User: The target is YneQ, with this sequence: MAFGIKRDELKHWKKEVEAGNIAFLTHYWADDRFPQMNTVTKVGCRDVDKLKQWGKKHGLKPKWIHEDEKYPHFDLIGSFEEDILKAEGKLDQLRRFKSVEK

The starting binder is: SPPPSAAELAQMKEMKADFMEIARDKIRESGSKHPKKFEAEVLRALNAVPASSVQEALQDMFLILAKLKRKLAAQ

The predicted pose of the binder on its target:
């Protein structure tokens, strides 16, 4: 189940994707059968070839791109989500959805 | 790719079952007139996920759910 996206955040993400930028949007994903997985990060770009090359840099397979007419994207979960957000300097996007040990 | 450990195989089996139940819920919520058809398609797709790493299998299974959502929306 996907939730926790503000309308403004989604609009901003769509605008960045349409502009050909690699854009990140983190949201809740929750299902009682999957208690260890609480977030998904969408990484999109209108330019599918650019998205593929970006993904290969991070070890993502091109077949994982969700085919969408306007907003092709990866849905990152688990260690791919955390590691890639860290590598991109965007780990703070994850922290507002998860407890952070100090 | 290297063969997964026994623990990884067990985790992947649990993941397949969990994703299958999520898929069944989405099929029911959609009101599909062909629920057995979609369930069979999803089960075949989940069973075809390679025995690779748990994280790669998770990405494959999440993509299967996304494809199901598109098909249900198009019916």
């Amino acid at each position: 189940m996907a939730f926790g996206i503000k309308r403004d955040e989604l609009k901003h993400w769509k605008k960045e994707v349409e502009a050909g930028n690699i854009a990140f949007l983190t949201h809740y994903w929750a299902d009682d059968r999957f208690p260890q997985m609480n977030t998904v990060t969408k990484v999109g770009c209108r330019d599918v070839d650019k998205l593929k090359q970006w993904g290969k840099k991070h070890g993502l397979k091109p077949k994982w791109i969700h085919e969408d007419e306007k907003y092709p994207h990866f849905d990152l979960i688990g260690s791919f989500e955390e590691d890639i957000l860290k590598a991109e300097g965007k780990l703070d996007q994850l922290r507002r959805f998860k407890s952070v040990e100090k | 790719s290297p063969p997964p450990s026994a623990a990884e195989l067990a985790q992947m089996k649990e993941m397949k079952a969990d994703f299958m139940e999520i898929a069944r819920d989405k099929i029911r919520e959609s009101g599909s007139k062909h629920p057995k058809k979609f369930e069979a398609e999803v089960l075949r797709a989940l069973n075809a996920v390679p025995a690779s790493s748990v994280q790669e299998a998770l990405q494959d299974m999440f993509l299967i759910l996304a494809k199901l959502k598109r098909k249900l929306a198009a019916q």

Advisor: All the structures and outcomes here are computed predictions, judged at the binding interface, and none is measured.

User: Step 1 is Q59M. Any binding benefit?

Advisor: None; it's a predicted liability, so the starting design remains the incumbent. Binder Gln59 lies against target Trp64 and Phe80 and hydrogen-bonds to the backbone of Asp75 and Ile77. Methionine lacks the amide for those bonds, a likely cause, though the variant cannot be placed reliably on the target.

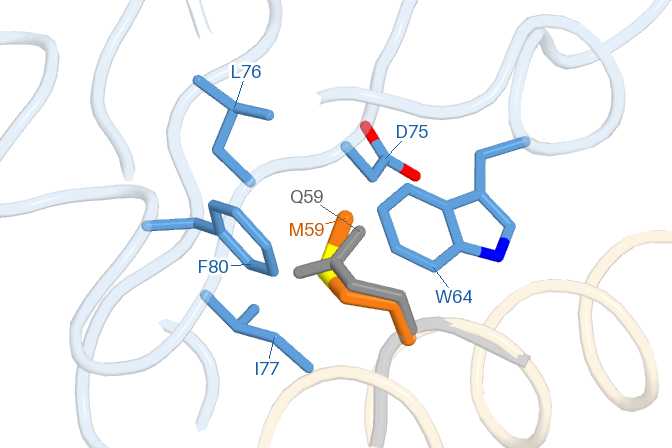
Q59M laid onto the earlier pose, with the old side chain gray, the new one orange, and target residues including Trp64, Asp75 and Ile77 blue. The close-ups each come from a single predicted structure, whose polar contacts are dashed; only those that persist from model to model count as bonds in the text.

User: True or false: compared with the incumbent, I22E+D60S changes binding very little.

Advisor: False; predicted binding deteriorates sharply. Binder Ile22 rests on target Trp29, Asp31, Arg33 and Phe34, while binder Asp60 forms a salt bridge with target Lys63 and a hydrogen bond with Trp64. The variant has no trustworthy pose, and either edit could be responsible.

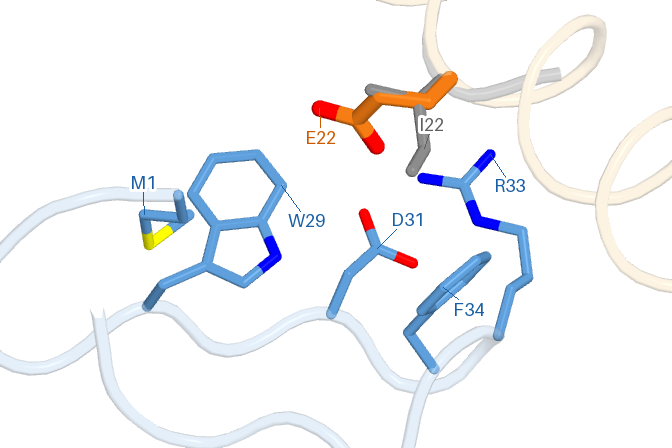
I22E laid onto the earlier pose, near target Trp29, Asp31, Arg33 and Phe34.

User: Classify the effect of L58Y+Q59K on binding as increased, decreased or unchanged.

Advisor: Decreased, in the prediction. Binder Leu58 touches target Met37 and Ile77, and the pair replaces both it and the backbone-bonding Gln59. Where the new side chains settle is uncertain, so their effects cannot be separated.

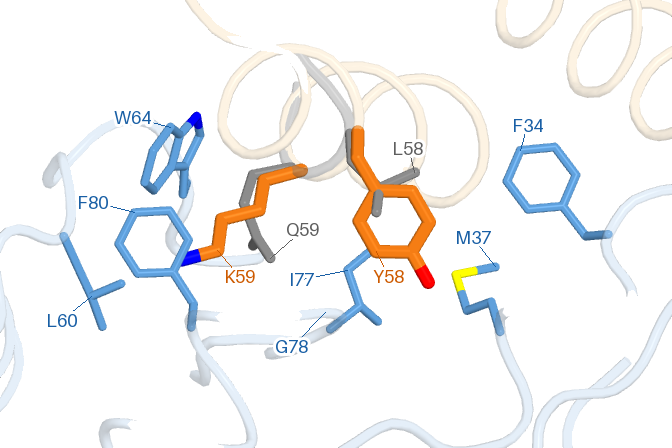
L58Y+Q59K overlaid on the earlier pose, with target Met37, Trp64, Ile77 and Phe80.

User: Does binding gain anything from D60Y?

Advisor: No, it's a large predicted liability. Tyrosine cannot reproduce the salt bridge from binder Asp60 to target Lys63, and may also disrupt the hydrogen bond to Trp64. No dependable pose emerges, but a small acid seems to suit this spot.

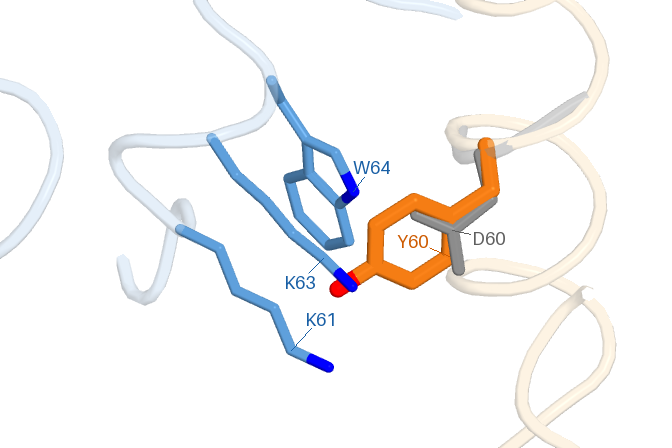
D60Y overlaid on the earlier pose, beside target Lys61, Lys63 and Trp64.

User: True or false: L63F makes little difference to binding.

Advisor: False; modelled binding improves greatly, and this becomes the incumbent. Binder Leu63 reaches only target His66, whereas Phe63 lies against both Trp64 and His66. The broader ring probably fits this aromatic surface better. Binder Asp60 also gains packing against target Trp64, and binder Arg70 gains packing and a salt bridge with target Glu69.

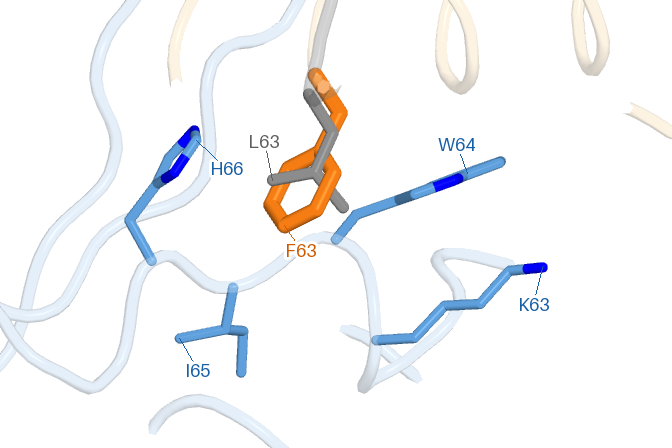
L63F with target Lys63, Trp64, Ile65 and His66.

User: Is binding increased, decreased or unchanged by D18Y+R70N?

Advisor: Predicted binding is decreased. Binder Tyr18 adds target Asp31 and Met37 to the Arg33 and Phe34 that aspartate touches, but binder Ile22 loses target Asp31 and Arg33. Binder Asn70 keeps only a hydrogen bond to target Glu69, giving up arginine's salt bridge and its His66 contacts. Crowding at one site or lost charge at the other could explain it.

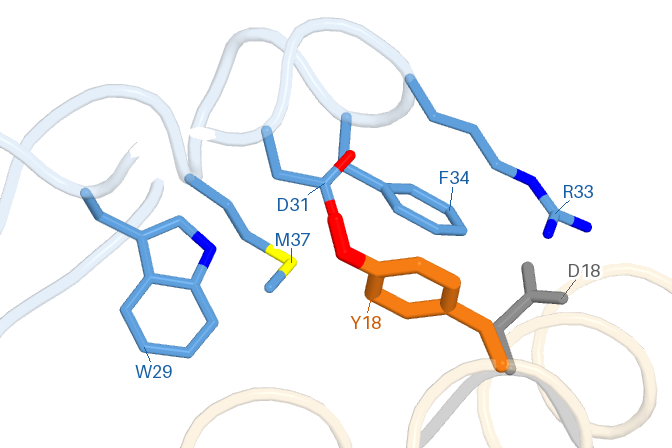
D18Y among target Asp31, Arg33, Phe34 and Met37.

User: Step 7 is D18V+R70V. Any benefit?

Advisor: No benefit and no harm are predicted, so the incumbent stays. Binder Val18 still touches target Arg33 and Phe34, while binder Val70 only grazes target Glu69 and forms no salt bridge. Both edits may be mild, or they may offset each other.

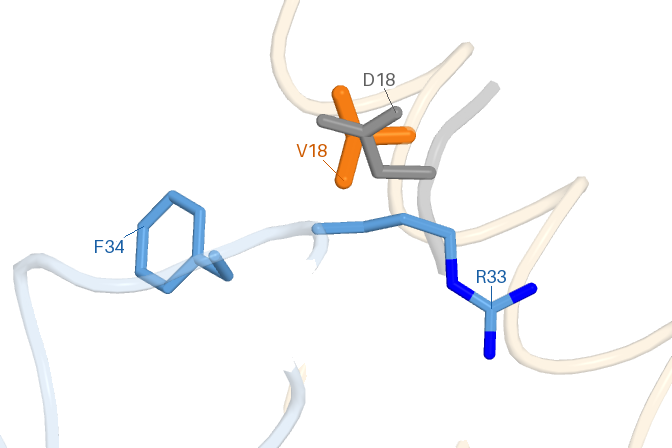
D18V beside target Arg33 and Phe34.

User: True or false: D18A leaves binding much as it is.

Advisor: False; computed binding improves, and D18A joins L63F in the incumbent. Binder Ala18 scarcely reaches target Arg33 and Phe34, both of which aspartate touches. However, binder Met15 now meets target Phe34, and binder Glu21 and Asp25 gain contacts with target Arg33. A small, uncharged residue may let the first helix settle better, although binder Ile22 and Leu58 lose some packing.

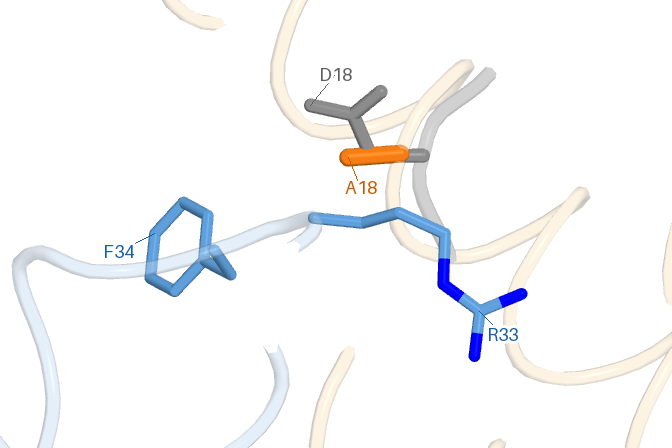
D18A beside target Arg33 and Phe34.

User: How would you classify binding with R70K: increased, decreased or unchanged?

Advisor: Essentially unchanged in the model, so arginine stays. Binder Lys70 keeps the salt bridge to target Glu69 and adds one to Asp68, but lacks arginine's packing. Either positive side chain appears to suit this acidic loop.

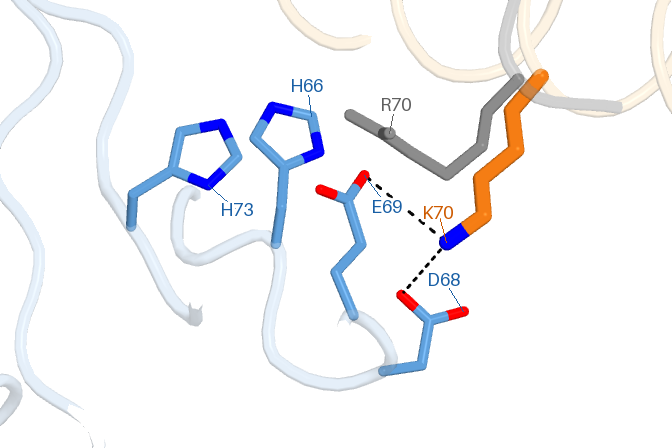
R70K near target His66, Asp68, Glu69 and His73.

User: Any binding benefit from D25L+L58Y?

Advisor: None; the pair is predicted to weaken binding. Binder Asp25 has a salt bridge to target Arg33, whereas Leu25 finds no lasting contact, and neighbouring Glu21 and Ile22 also let go of that arginine. Binder Tyr58 adds target Met37 to leucine's Phe34 and Ile77. The lost charge pair is a plausible cause, but tyrosine may contribute.

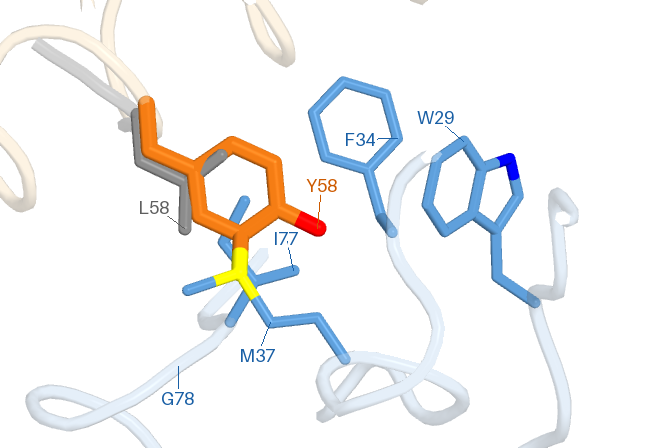
L58Y with target Phe34, Met37 and Ile77.

User: True or false: R70Y hardly changes binding.

Advisor: False; binding is expected to deteriorate. Binder Tyr70 leans on target His66 instead of pairing with Glu69, and binder Gln59 loses its bond to the backbone of target Ile77. Lost charge may matter, but the tolerated valine in step 7 suggests it is not the whole explanation.

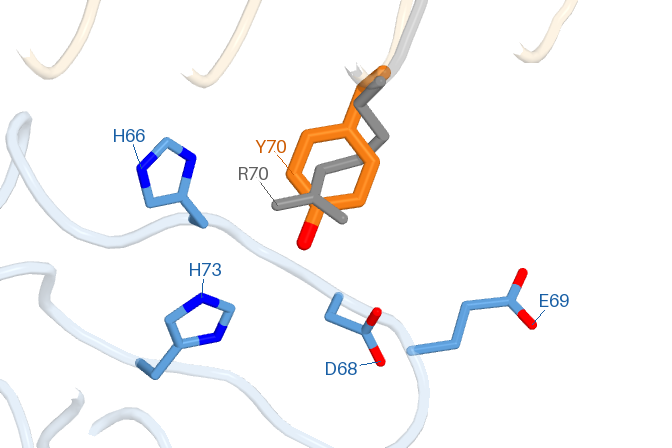
R70Y near target His66, Asp68, Glu69 and His73.

User: Classify E56I: is binding increased, decreased or unchanged?

Advisor: About unchanged by prediction, and the edit is not kept. Binder Ile56 retains glutamate's packing against target Trp64 and Phe80 without its salt bridge to Lys61, so that bridge looks dispensable.

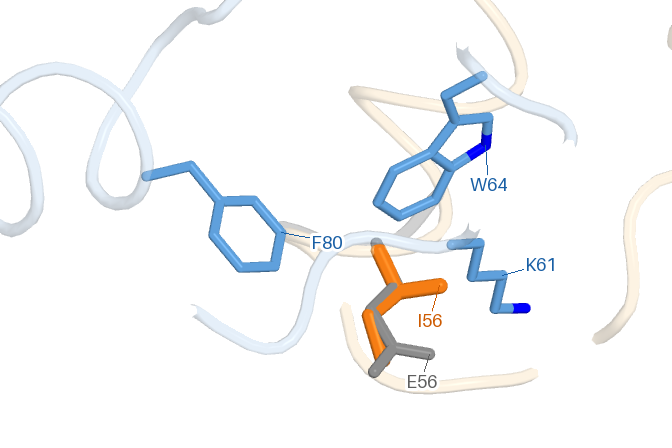
E56I with target Lys61, Trp64 and Phe80.

User: Step 13 is D25E+A66Q. Does binding benefit?

Advisor: Yes, there is a predicted benefit, and both edits enter the incumbent. Binder Glu25 keeps the salt bridge to target Arg33, though it sits near the like-charged Asp31. Binder Gln66, like alanine, only brushes target His66 and Asp75. Along the binder's first helix, Ala18 and Ile22 gain contact with target Phe34 while Met15 loses it. These mixed shifts do not clearly explain the gain, and neither edit can be credited alone.

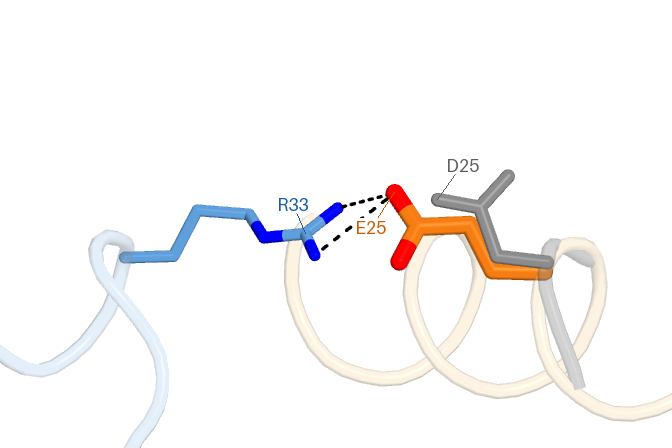
D25E beside target Arg33.

User: True or false: I22M+Q55E has very little effect on binding.

Advisor: True, as modelled, and the incumbent stands. Binder Met22 touches target Asp31 and Phe34 just as isoleucine does, while binder position 55 trades target Ser79 for Phe80. Similar packing fits the similar outcome.

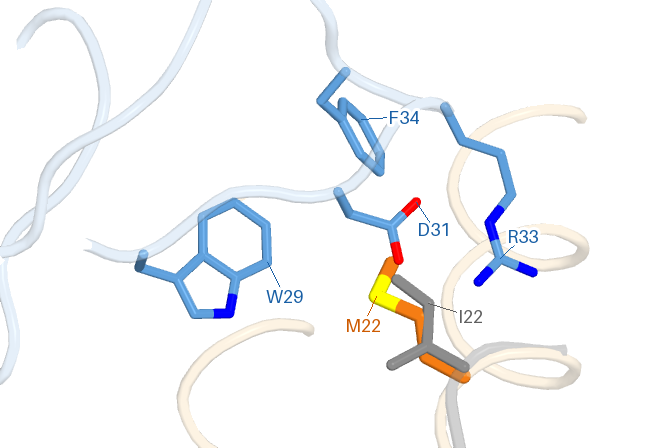
I22M among target Trp29, Asp31, Arg33 and Phe34.

User: Does L43Q leave binding increased, decreased or unchanged?

Advisor: Computed binding is about unchanged, so leucine stays. Position 43 is on the binder's second helix, where neither side chain makes consistent contact with the target.

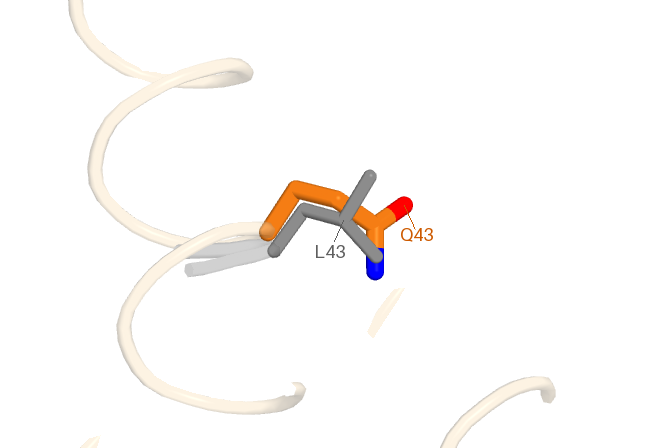
L43Q, with no target residue close enough to draw.

User: Is there any benefit from Q59W?

Advisor: None; it's a severe predicted liability. Binder Trp59 keeps glutamine's contacts with target Trp64, Leu76 and Phe80 and adds Leu60 and Ile77, but loses the hydrogen bond to the Asp75 backbone. Binder Glu56 and Asp60 also lose packing. Together with the methionine and lysine variants, this suggests that glutamine's amide and fit matter more than added bulk.

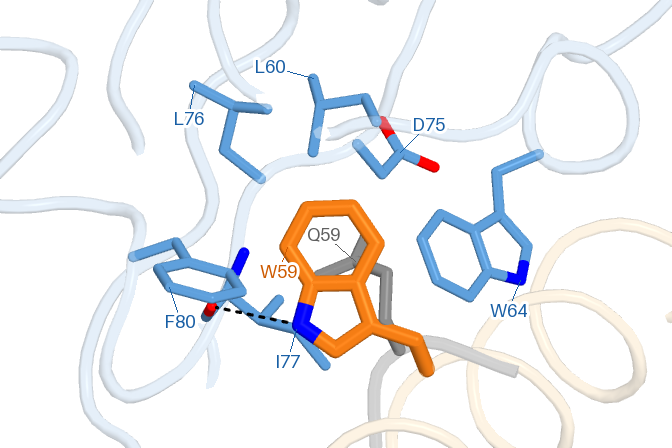
Q59W among target Leu60, Trp64, Asp75, Leu76, Ile77 and Phe80.

User: True or false: against the incumbent, F62K changes binding very little.

Advisor: False; modelled binding falls steeply. Binder Phe62 spans target Trp29, Val40, Asp75 and Ile77, while Lys62 touches only Ile77. A slender, charged chain is probably a poor cover for this largely hydrophobic patch.

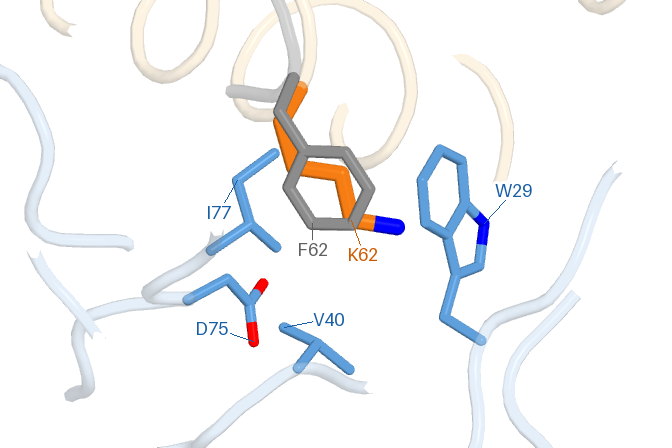
F62K with target Trp29, Val40, Asp75 and Ile77.

User: Classify the effect of I22K as increased, decreased or unchanged binding.

Advisor: Roughly unchanged in the prediction, so isoleucine stays. Binder Lys22 gains a salt bridge to target Asp31, but gives up Phe34 and approaches the positive Arg33. Those effects may cancel.

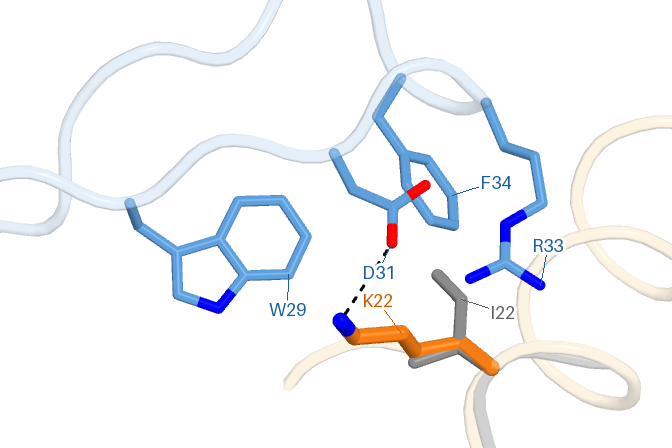
I22K among target Trp29, Asp31, Arg33 and Phe34.

User: Any binding benefit from F63V?

Advisor: None; the predicted loss is large. Binder Val63 still touches target Trp64 but no longer reaches His66. Leucine and valine each meet only one of those rings, so phenylalanine's advantage probably comes from spanning both.

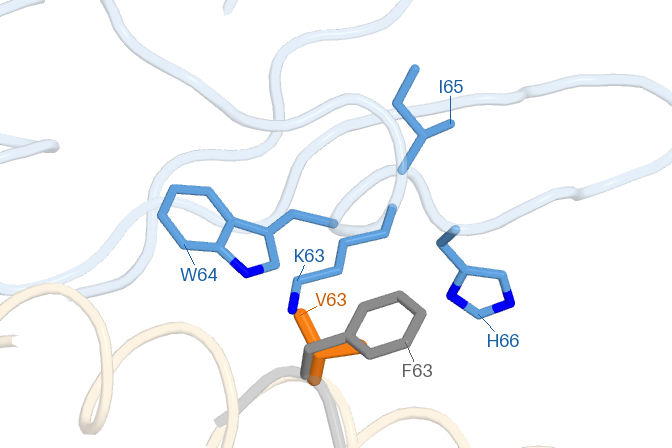
F63V with target Lys63, Trp64, Ile65 and His66.

User: Which design ranks best overall?

Advisor: The incumbent carrying D18A+D25E+L63F+A66Q. It is predicted to bind far better than the start, with a confidently modelled interface.

Its sequence is: SPPPSAAELAQMKEMKAAFMEIAREKIRESGSKHPKKFEAEVLRALNAVPASSVQEALQDMFFILQKLKRKLAAQ

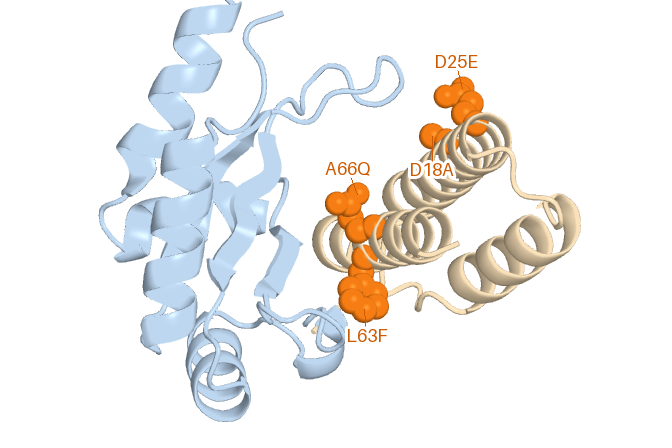
The whole final complex, with the target pale blue, the binder pale orange and the side chains that differ from the start as orange spheres.

User: What does this target want from a binder?

Advisor: The predictions favor an interface carried mainly by the binder's third helix. They prefer aromatic rings at 62, over target Trp29, Val40 and Ile77, and at 63, across target Trp64 and His66. Beside these they favor glutamine at 59, bonding to the target backbone, and aspartate at 60, pairing with target Lys63 and Trp64. Arginine or lysine suits binder position 70; in the final model, arginine pairs with target Asp75 rather than Glu69.

On the binder's first helix, facing target Arg33 and Phe34, they favor a small residue at 18 and, on evidence from paired edits only, an acid at 25. Binder positions 22, 43, 55 and 56 tolerate some change.

The edits to avoid are replacing binder Gln59 or Asp60, putting lysine at 62, shrinking 63 and placing tyrosine at 70. Tyrosine at 18 or 58 and glutamate at 22 are also suspect, though each appears only in pairs with weaker predicted binding.